# Fitting a helical minibinder to the loops of Morphogenesis protein 1

A phenylalanine, presented on a surface loop, was the most distinctive residue of the site examined on Morphogenesis protein 1, from an unclassified member of the Caudoviricetes. Around it lay further loops bearing a tyrosine and a mixture of acidic, polar and aliphatic side chains. The binder was a 71-residue minibinder that met this surface with two helices. All structures and binding effects described here were model predictions, and experiments might show otherwise.

Target sequence, possibly a single domain of the protein: MKAGQKMNTDDGKYQVCLFPCDIINITQLSGPDSFSHCCGHPMDIIGISVRWPLYAPCDCHLIYQDSVGNTRGYQSDNEVATPSGIGYVCFSFTHDETPPSATKFKQGDLISHTGIAGQAYGDHCHLDQAKGQNKGLVSYGITCAMGNPCYALQDSAEPVDIWYINDTTVISTMGLTFKEYDGGSTPPTKRKKMKLMYYMKGWNMRYGRF

Starting binder sequence: QSLEEQIEKLLKQIQEAITEIGYGLQRIEYLKEQGDEEQVKKQLKKLAKVMKMLKKIVKKVVKAVKELEKQ

Co-folded model of the target and the binder:
Amino acid sequence: MKAGQKMNTDDGKYQVCLFPCDIINITQLSGPDSFSHCCGHPMDIIGISVRWPLYAPCDCHLIYQDSVGNTRGYQSDNEVATPSGIGYVCFSFTHDETPPSATKFKQGDLISHTGIAGQAYGDHCHLDQAKGQNKGLVSYGITCAMGNPCYALQDSAEPVDIWYINDTTVISTMGLTFKEYDGGSTPPTKRKKMKLMYYMKGWNMRYGRF
Amino acid sequence: QSLEEQIEKLLKQIQEAITEIGYGLQRIEYLKEQGDEEQVKKQLKKLAKVMKMLKKIVKKVVKAVKELEKQ
């Protein structure tokens, strides 16, 4: 998402939960064999340079924070549209050296930066996400190869189940396929599928369709 | 779990550690430019810890490769 971006479903009922950055550049995913992400589904994301800005994916409020990694955990104020359905979401940003003091944010507000606070060995954000309300940081009772105890959000969810993308530059997803928000309706999507097919076929298609 | 699978997992951890080191070096250069000598020292200590863990993983790969050669 871009700074200040607003997005609702076509019926106006729900905000669209957007990936909280104008680029996607994932450097580490989660998995049992991960160096530092051996539980849950958090991601390490980077910008083009240090202290890359991150934006509120939806209207949200603070539900927890700590000073160890400067983690700030949030919950959506309302149910939001995600690739996996309508619901409340929780998400957290870790490693910002200068976390905000505000406890409430509107969709598109500056909410964090990539950083090196805590157990970060390089400038990044440890981004985590979960479905539901009041999902806080919990121990999974395992230790990763880096020597860290593994903490993640309770019910940490796959990134592709939470984050829609829109107007986002993709640099590296490490094999994840994020869904672009296209208005949330299936019946009108026949026209959109036709456009996509023509774009994907490239210059071999006759001009005269979008 | 086969030795080949164990080696693949260790090589993934090495690649991730090398990536973390690369971004840590970028941050150290930024902090030097800002004149933040205290944070430079702190980040160098963090980097040294990552290098130590990387060395341990590399030793495990070398041991696994030697064991595989006996098969």

In the starting model, both helices touched that phenylalanine, the target's Phe35. The first helix ran from the target's Asp33 toward its Glu97 and Asp123, while the second lay against the target loop spanning Ile116 to Tyr121. A script chose the replacements. Each design was built on, and compared with, the best design so far, called the incumbent.

## The helices around Phe35 and Tyr121

The first design changed binder Glu16 to Asp, Glu20 to Ile and Lys46 to His, a combination predicted to be unfavorable for binding. Glu16 had hydrogen-bonded to the target's Gln28, Ser34 and Phe35 backbone, and Glu20 had sat near the like charge of its Asp44. Lys46 had bonded to the backbone of target Ile116 and Gly118 while resting on Tyr121. Shorter side chains at 16 and 46 may have fallen short of these partners, but the variant could not be placed reliably, and no single replacement could be blamed.

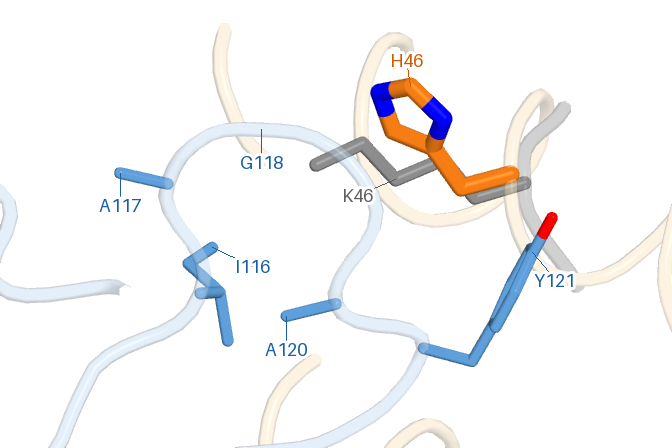
Lys46 to His, laid onto the earlier design's pose near target Ile116, Gly118 and Tyr121, with the old side chain in gray, the new one in orange and target residues in blue. In every panel, a dashed line is a polar contact in that particular model; only those that persist from model to model count as bonds in the text.

For Ala17 to Leu, in the first helix, the computed verdict was detrimental. Alanine had lain directly against the target's Phe35, and with leucine no dependable binding arrangement emerged. Although leucine often suits an aromatic neighbor, there was probably too little room for it here.

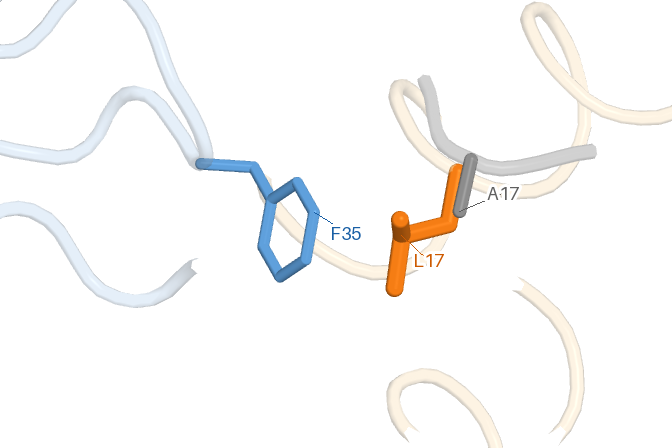
Ala17 to Leu beside the target's Phe35.

Gln26 to Leu, Lys46 to Met and Leu47 to Tyr were evaluated together, and the predicted effect on binding was unfavorable. Binder Gln26 had lacked a lasting contact, and Leu47 had only grazed the target's Tyr121. Methionine cannot donate the hydrogen bonds that Lys46 made to the target backbone, which offered one possible explanation, although the uncertain placement of the variant left the cause open.

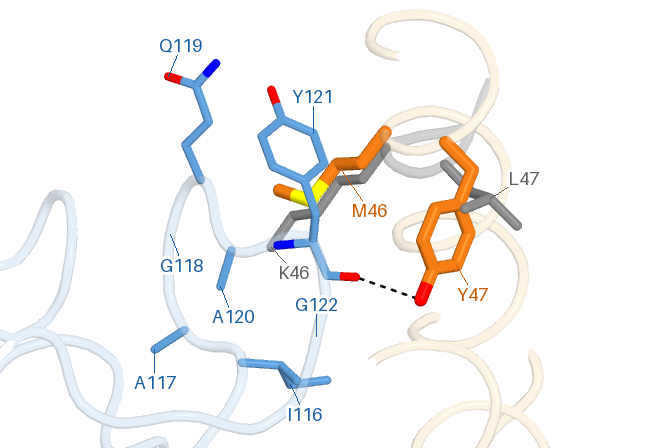
Lys46 to Met and Leu47 to Tyr beside the target loop from Ile116 to Gly122.

Gln13 to Asn was also expected to weaken binding. From the first helix, glutamine had hydrogen-bonded to the backbone of target Asp33 and lain against that residue, Phe35 and Ala145. Asparagine keeps the amide but is one carbon shorter. The model found no convincing pose for it, suggesting that reach mattered as well as the chemical group. The starting design remained the incumbent.

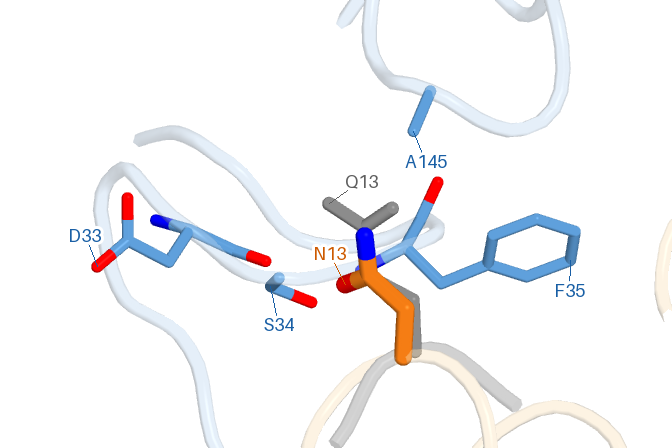
Gln13 to Asn near target Asp33, Phe35 and Ala145.

Glu20 to Met, on its own, received a beneficial verdict in the predictions. The glutamate had placed a negative charge close to the target's Asp44. Methionine removed that charge and settled against target Phe35, Tyr121 and Met146, while binder Glu16 gained contact with target Ser34. Relief of repulsion and better nonpolar packing probably both contributed. Isoleucine had been tried here only alongside other replacements, so its own merit was unknown. The Met20 design became the incumbent.

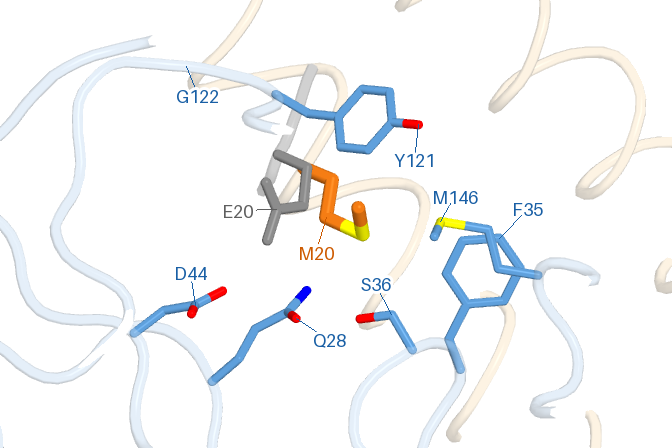
Glu20 to Met among target Phe35, Asp44, Tyr121 and Met146.

## The Ile116 loop and the Phe35 ring

When binder Arg27 to Lys was evaluated, the computed call was unfavorable. Arginine had formed salt bridges with the target's Glu97 and Asp123 and lain against its Val50 and Ile116. Lysine lost the salt bridges and the valine contact, bonding instead to the backbone of target Ile116 and Ala120 and touching Ile116 and Tyr121. Binder Lys46 meanwhile lost its own bond to Ile116. The new lysine seemed to have left its original site and competed with a neighbor, so conserving the charge did not conserve the role.

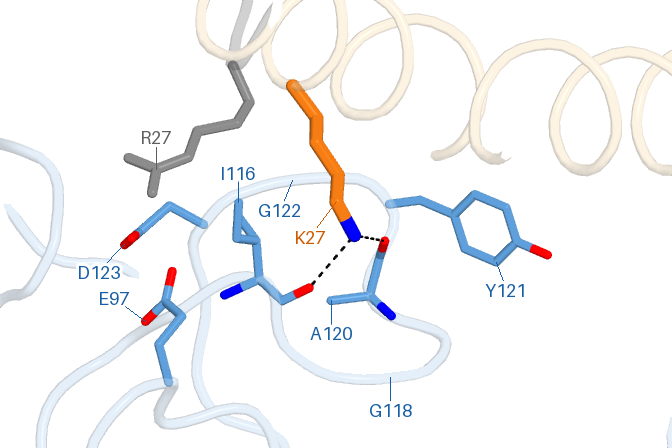
Arg27 to Lys near target Glu97, Ile116, Ala120 and Asp123.

Lys46 to Arg, in the second helix, was predicted to be unfavorable for binding. Arginine still rested on the target's Tyr121 and bonded to the Gly118 backbone, but the bond to Ile116 disappeared. Considered with the earlier histidine and methionine designs, this suggested that lysine's compact amino group, on a long flexible chain, fitted the loop's backbone carbonyls particularly well.

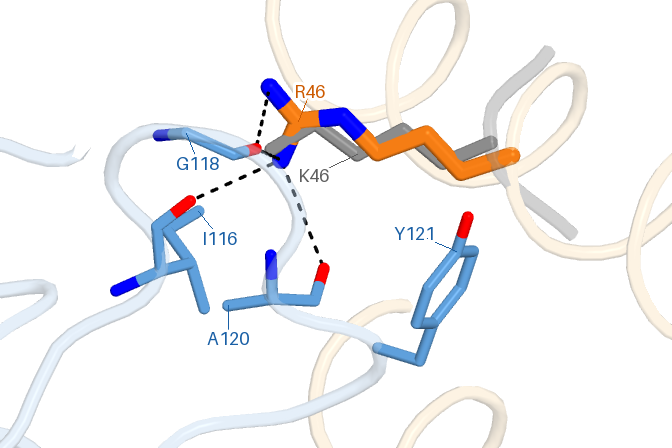
Lys46 to Arg near target Ile116, Gly118 and Tyr121.

The modelled verdict on Ala17 to Arg was strongly detrimental. Alanine's close contact with the target's Phe35 gave way to a complex with no trustworthy pose. Since both a nonpolar and a charged replacement had fared poorly, size was the likeliest shared cause. The Met20 design stayed in place.

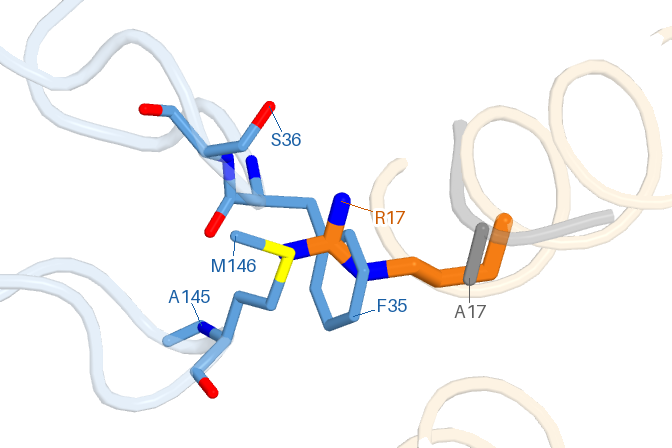
Ala17 to Arg, laid onto the earlier design's pose, near target Phe35, Ser36, Ala145 and Met146.

## The surface beside Asp44

Binder Tyr23 to Arg was assessed next, and the predicted call was favorable. Tyrosine had simply lain against the target's Thr27 and Ile46. Arginine kept the Ile46 contact, formed a salt bridge with Asp44, hydrogen-bonded to Thr27 and the Tyr121 backbone, and reached Gly122 and His124. Elsewhere, binder Thr19 met target Thr27 and binder Lys46 bonded to the Ala120 backbone, while binder Gln13 and Val50 lost touch with target Ala145 and Phe35, respectively. A long, positive hydrogen-bond donor apparently suited this acidic, polar recess, and the design became the incumbent.

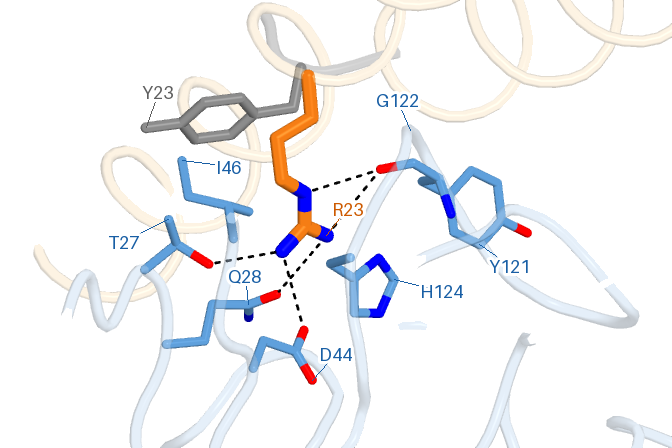
Tyr23 to Arg among target Thr27, Asp44, Ile46, Tyr121 and His124.

The combination of Gly24 to Arg, Tyr30 to Phe and Gln39 to Met was predicted to be highly unfavorable for binding. Arginine lay on the target's Tyr121, which glycine had only brushed. Phenylalanine lost the tyrosine's contact with target Val50, and methionine lost the glutamine's faint contact with target Ile116. The binder shifted, gaining some packing elsewhere but breaking the salt bridge between its Arg23 and target Asp44. Binder Glu16 and Thr19 also lost packing against target Gln28 and Thr27. These losses plausibly explained the decline, though the replacement responsible could not be singled out.

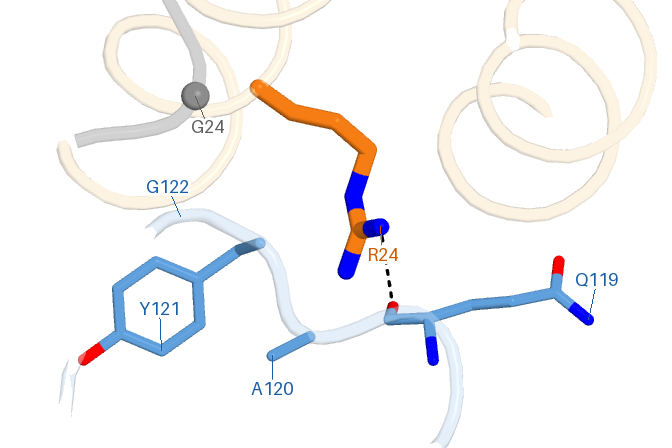
Gly24 to Arg near target Gln119, Ala120, Tyr121 and Gly122.

## Along the length of both helices

For binder Glu16 to Leu, the predictions returned a detrimental verdict. Leucine still touched the target's Gln28 and Phe35, but could not reproduce the hydrogen bonds to Ser34 and the Phe35 backbone. New contacts from binder Gln26 and Arg27, farther along the helix, did not make up the difference. The position appeared to need a hydrogen-bond acceptor, perhaps one with more reach than the aspartate of the first design. The incumbent was retained.

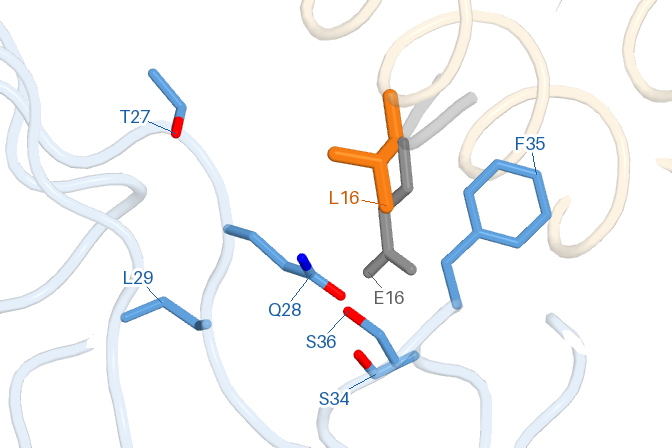
Glu16 to Leu near target Gln28, Ser34 and Phe35.

Ile57 to Met, in the second helix, was evaluated as favorable for modelled binding. Both side chains rested against the target's Phe35, so the contacts alone did not explain the gain. The flexible, unbranched methionine may have conformed better to the ring. This design became the incumbent.

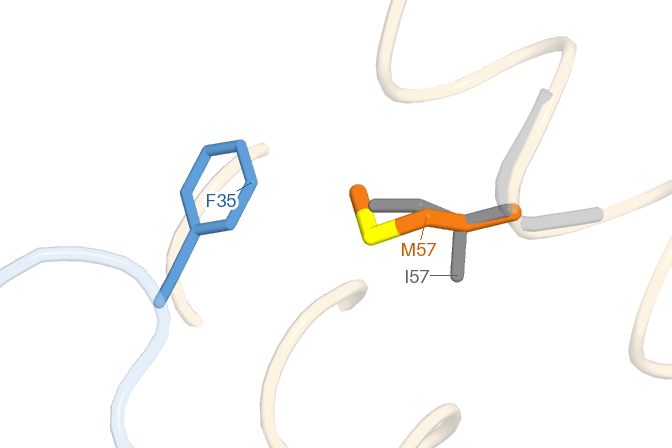
Ile57 to Met beside the target's Phe35, with the old binder laid onto the new pose.

Gly24 to Gln was predicted to be roughly neutral for binding. Glutamine made fuller contact with the target's Tyr121 and Gly122, and binder Gln26 reached target Val50 and the Ile48 backbone. The position could evidently accept a side chain, but the added contacts brought no clear benefit, and glycine was kept.

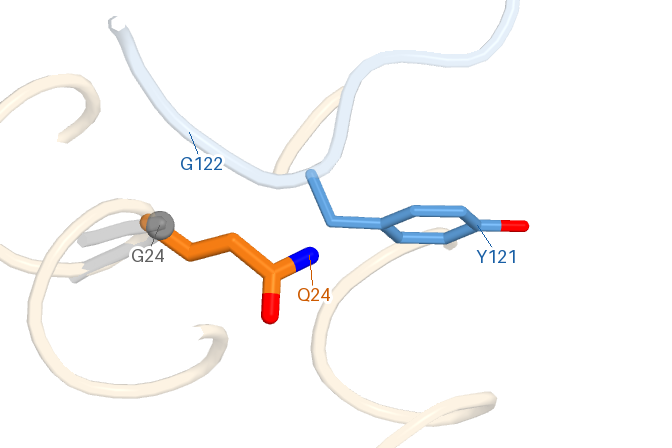
Gly24 to Gln beside target Tyr121 and Gly122.

Leu25 to Ile, Arg27 to Tyr and Val50 to Ile, made together in the binder, earned a beneficial computed verdict. Position 25 had no persistent target contact before or after. Tyr27 gave up arginine's salt bridges but, unlike the earlier lysine, stayed against target Val50 and Ile116, and it also lay on Asp123. Binder Ile50 kept valine's contact with target Tyr121 and extended to Phe35 and Met146, while binder Arg23 lost contact with target Gly122. Fuller nonpolar packing was a reasonable explanation, although no replacement could be credited alone. The salt bridges at position 27 were dispensable in this combination, and all three replacements passed into the incumbent.

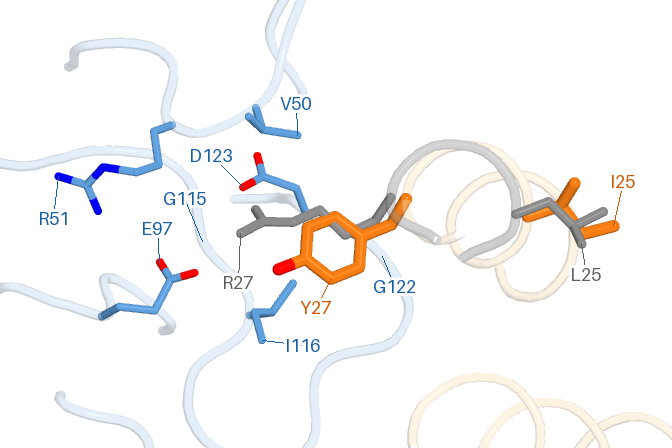
Arg27 to Tyr and Leu25 to Ile, with target Val50, Glu97, Ile116 and Asp123.

Lys12 to Arg, early in the first helix, drew a neutral call from the predictions. Lysine had scarcely reached the target's Asp33, whereas arginine formed a salt bridge with it. Binder Lys9 was already paired with that aspartate, so another positive partner may have added little. The replacement was not carried forward.

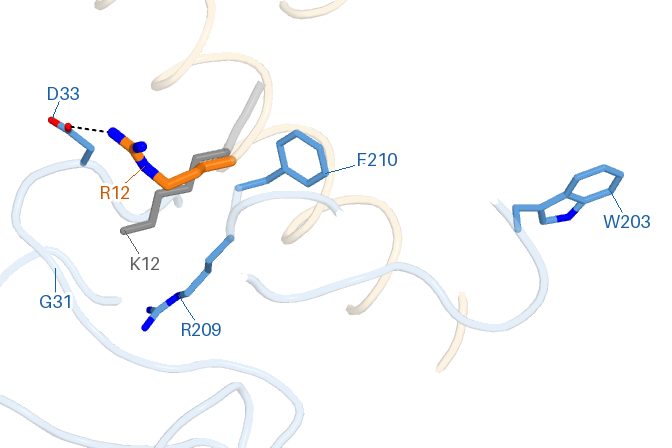
Lys12 to Arg near target Gly31 and Asp33.

Met53 to Ile, in the second helix, was expected to make little difference to binding. Both residues lay against the target's Phe35 and Met146, suggesting that either nonpolar shape could serve. Methionine was retained.

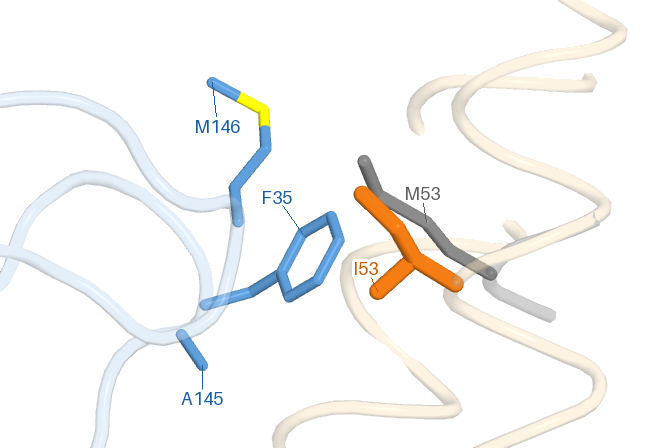
Met53 to Ile near target Phe35, Ala145 and Met146.

## The resulting interface

The best design overall carried Glu20 to Met, Tyr23 to Arg, Leu25 to Ile, Arg27 to Tyr, Val50 to Ile and Ile57 to Met. It was predicted to bind far better than the starting design, and its interface was modelled with confidence.

Final binder sequence: QSLEEQIEKLLKQIQEAITMIGRGIQYIEYLKEQGDEEQVKKQLKKLAKIMKMLKKMVKKVVKAVKELEKQ

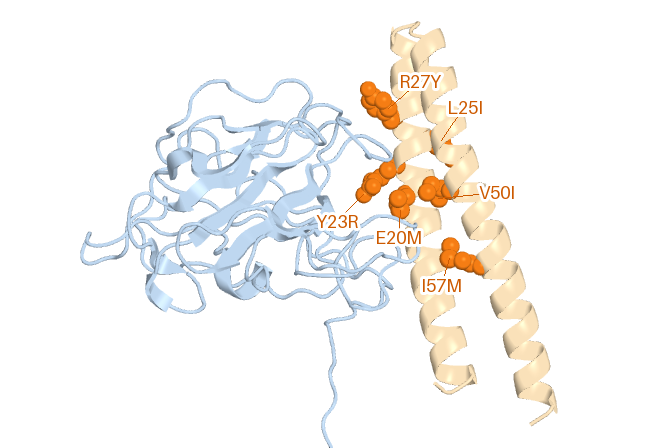
The whole final complex, with the target in pale blue, the binder in pale orange and side chains that differ from the start as orange spheres.

The predictions favored a nonpolar enclosure for the target's Phe35 and neighboring Tyr121 and Met146. The binder supplied it with methionine at 20 and 57, methionine or isoleucine at 53, isoleucine at 50 and a small alanine at 17. At binder position 27, they favored a side chain that stayed against target Val50 and Ile116, although tyrosine there, like isoleucine at 50, was supported only in combination.

Around this core, the models preferred polar side chains of suitable reach. These were Gln13 for the target's Asp33 backbone, Glu16 for its Gln28 and Ser34, Arg23 for its Asp44 and Thr27, and Lys46 for the backbone around its Gly118. Added contacts at binder positions 12 and 24 offered no clear advantage. The predictions argued against bulk at 17, a negative charge at 20, a shorter amide at 13, a nonpolar residue at 16, lysine at 27, and exchanging the lysine at 46 even for arginine.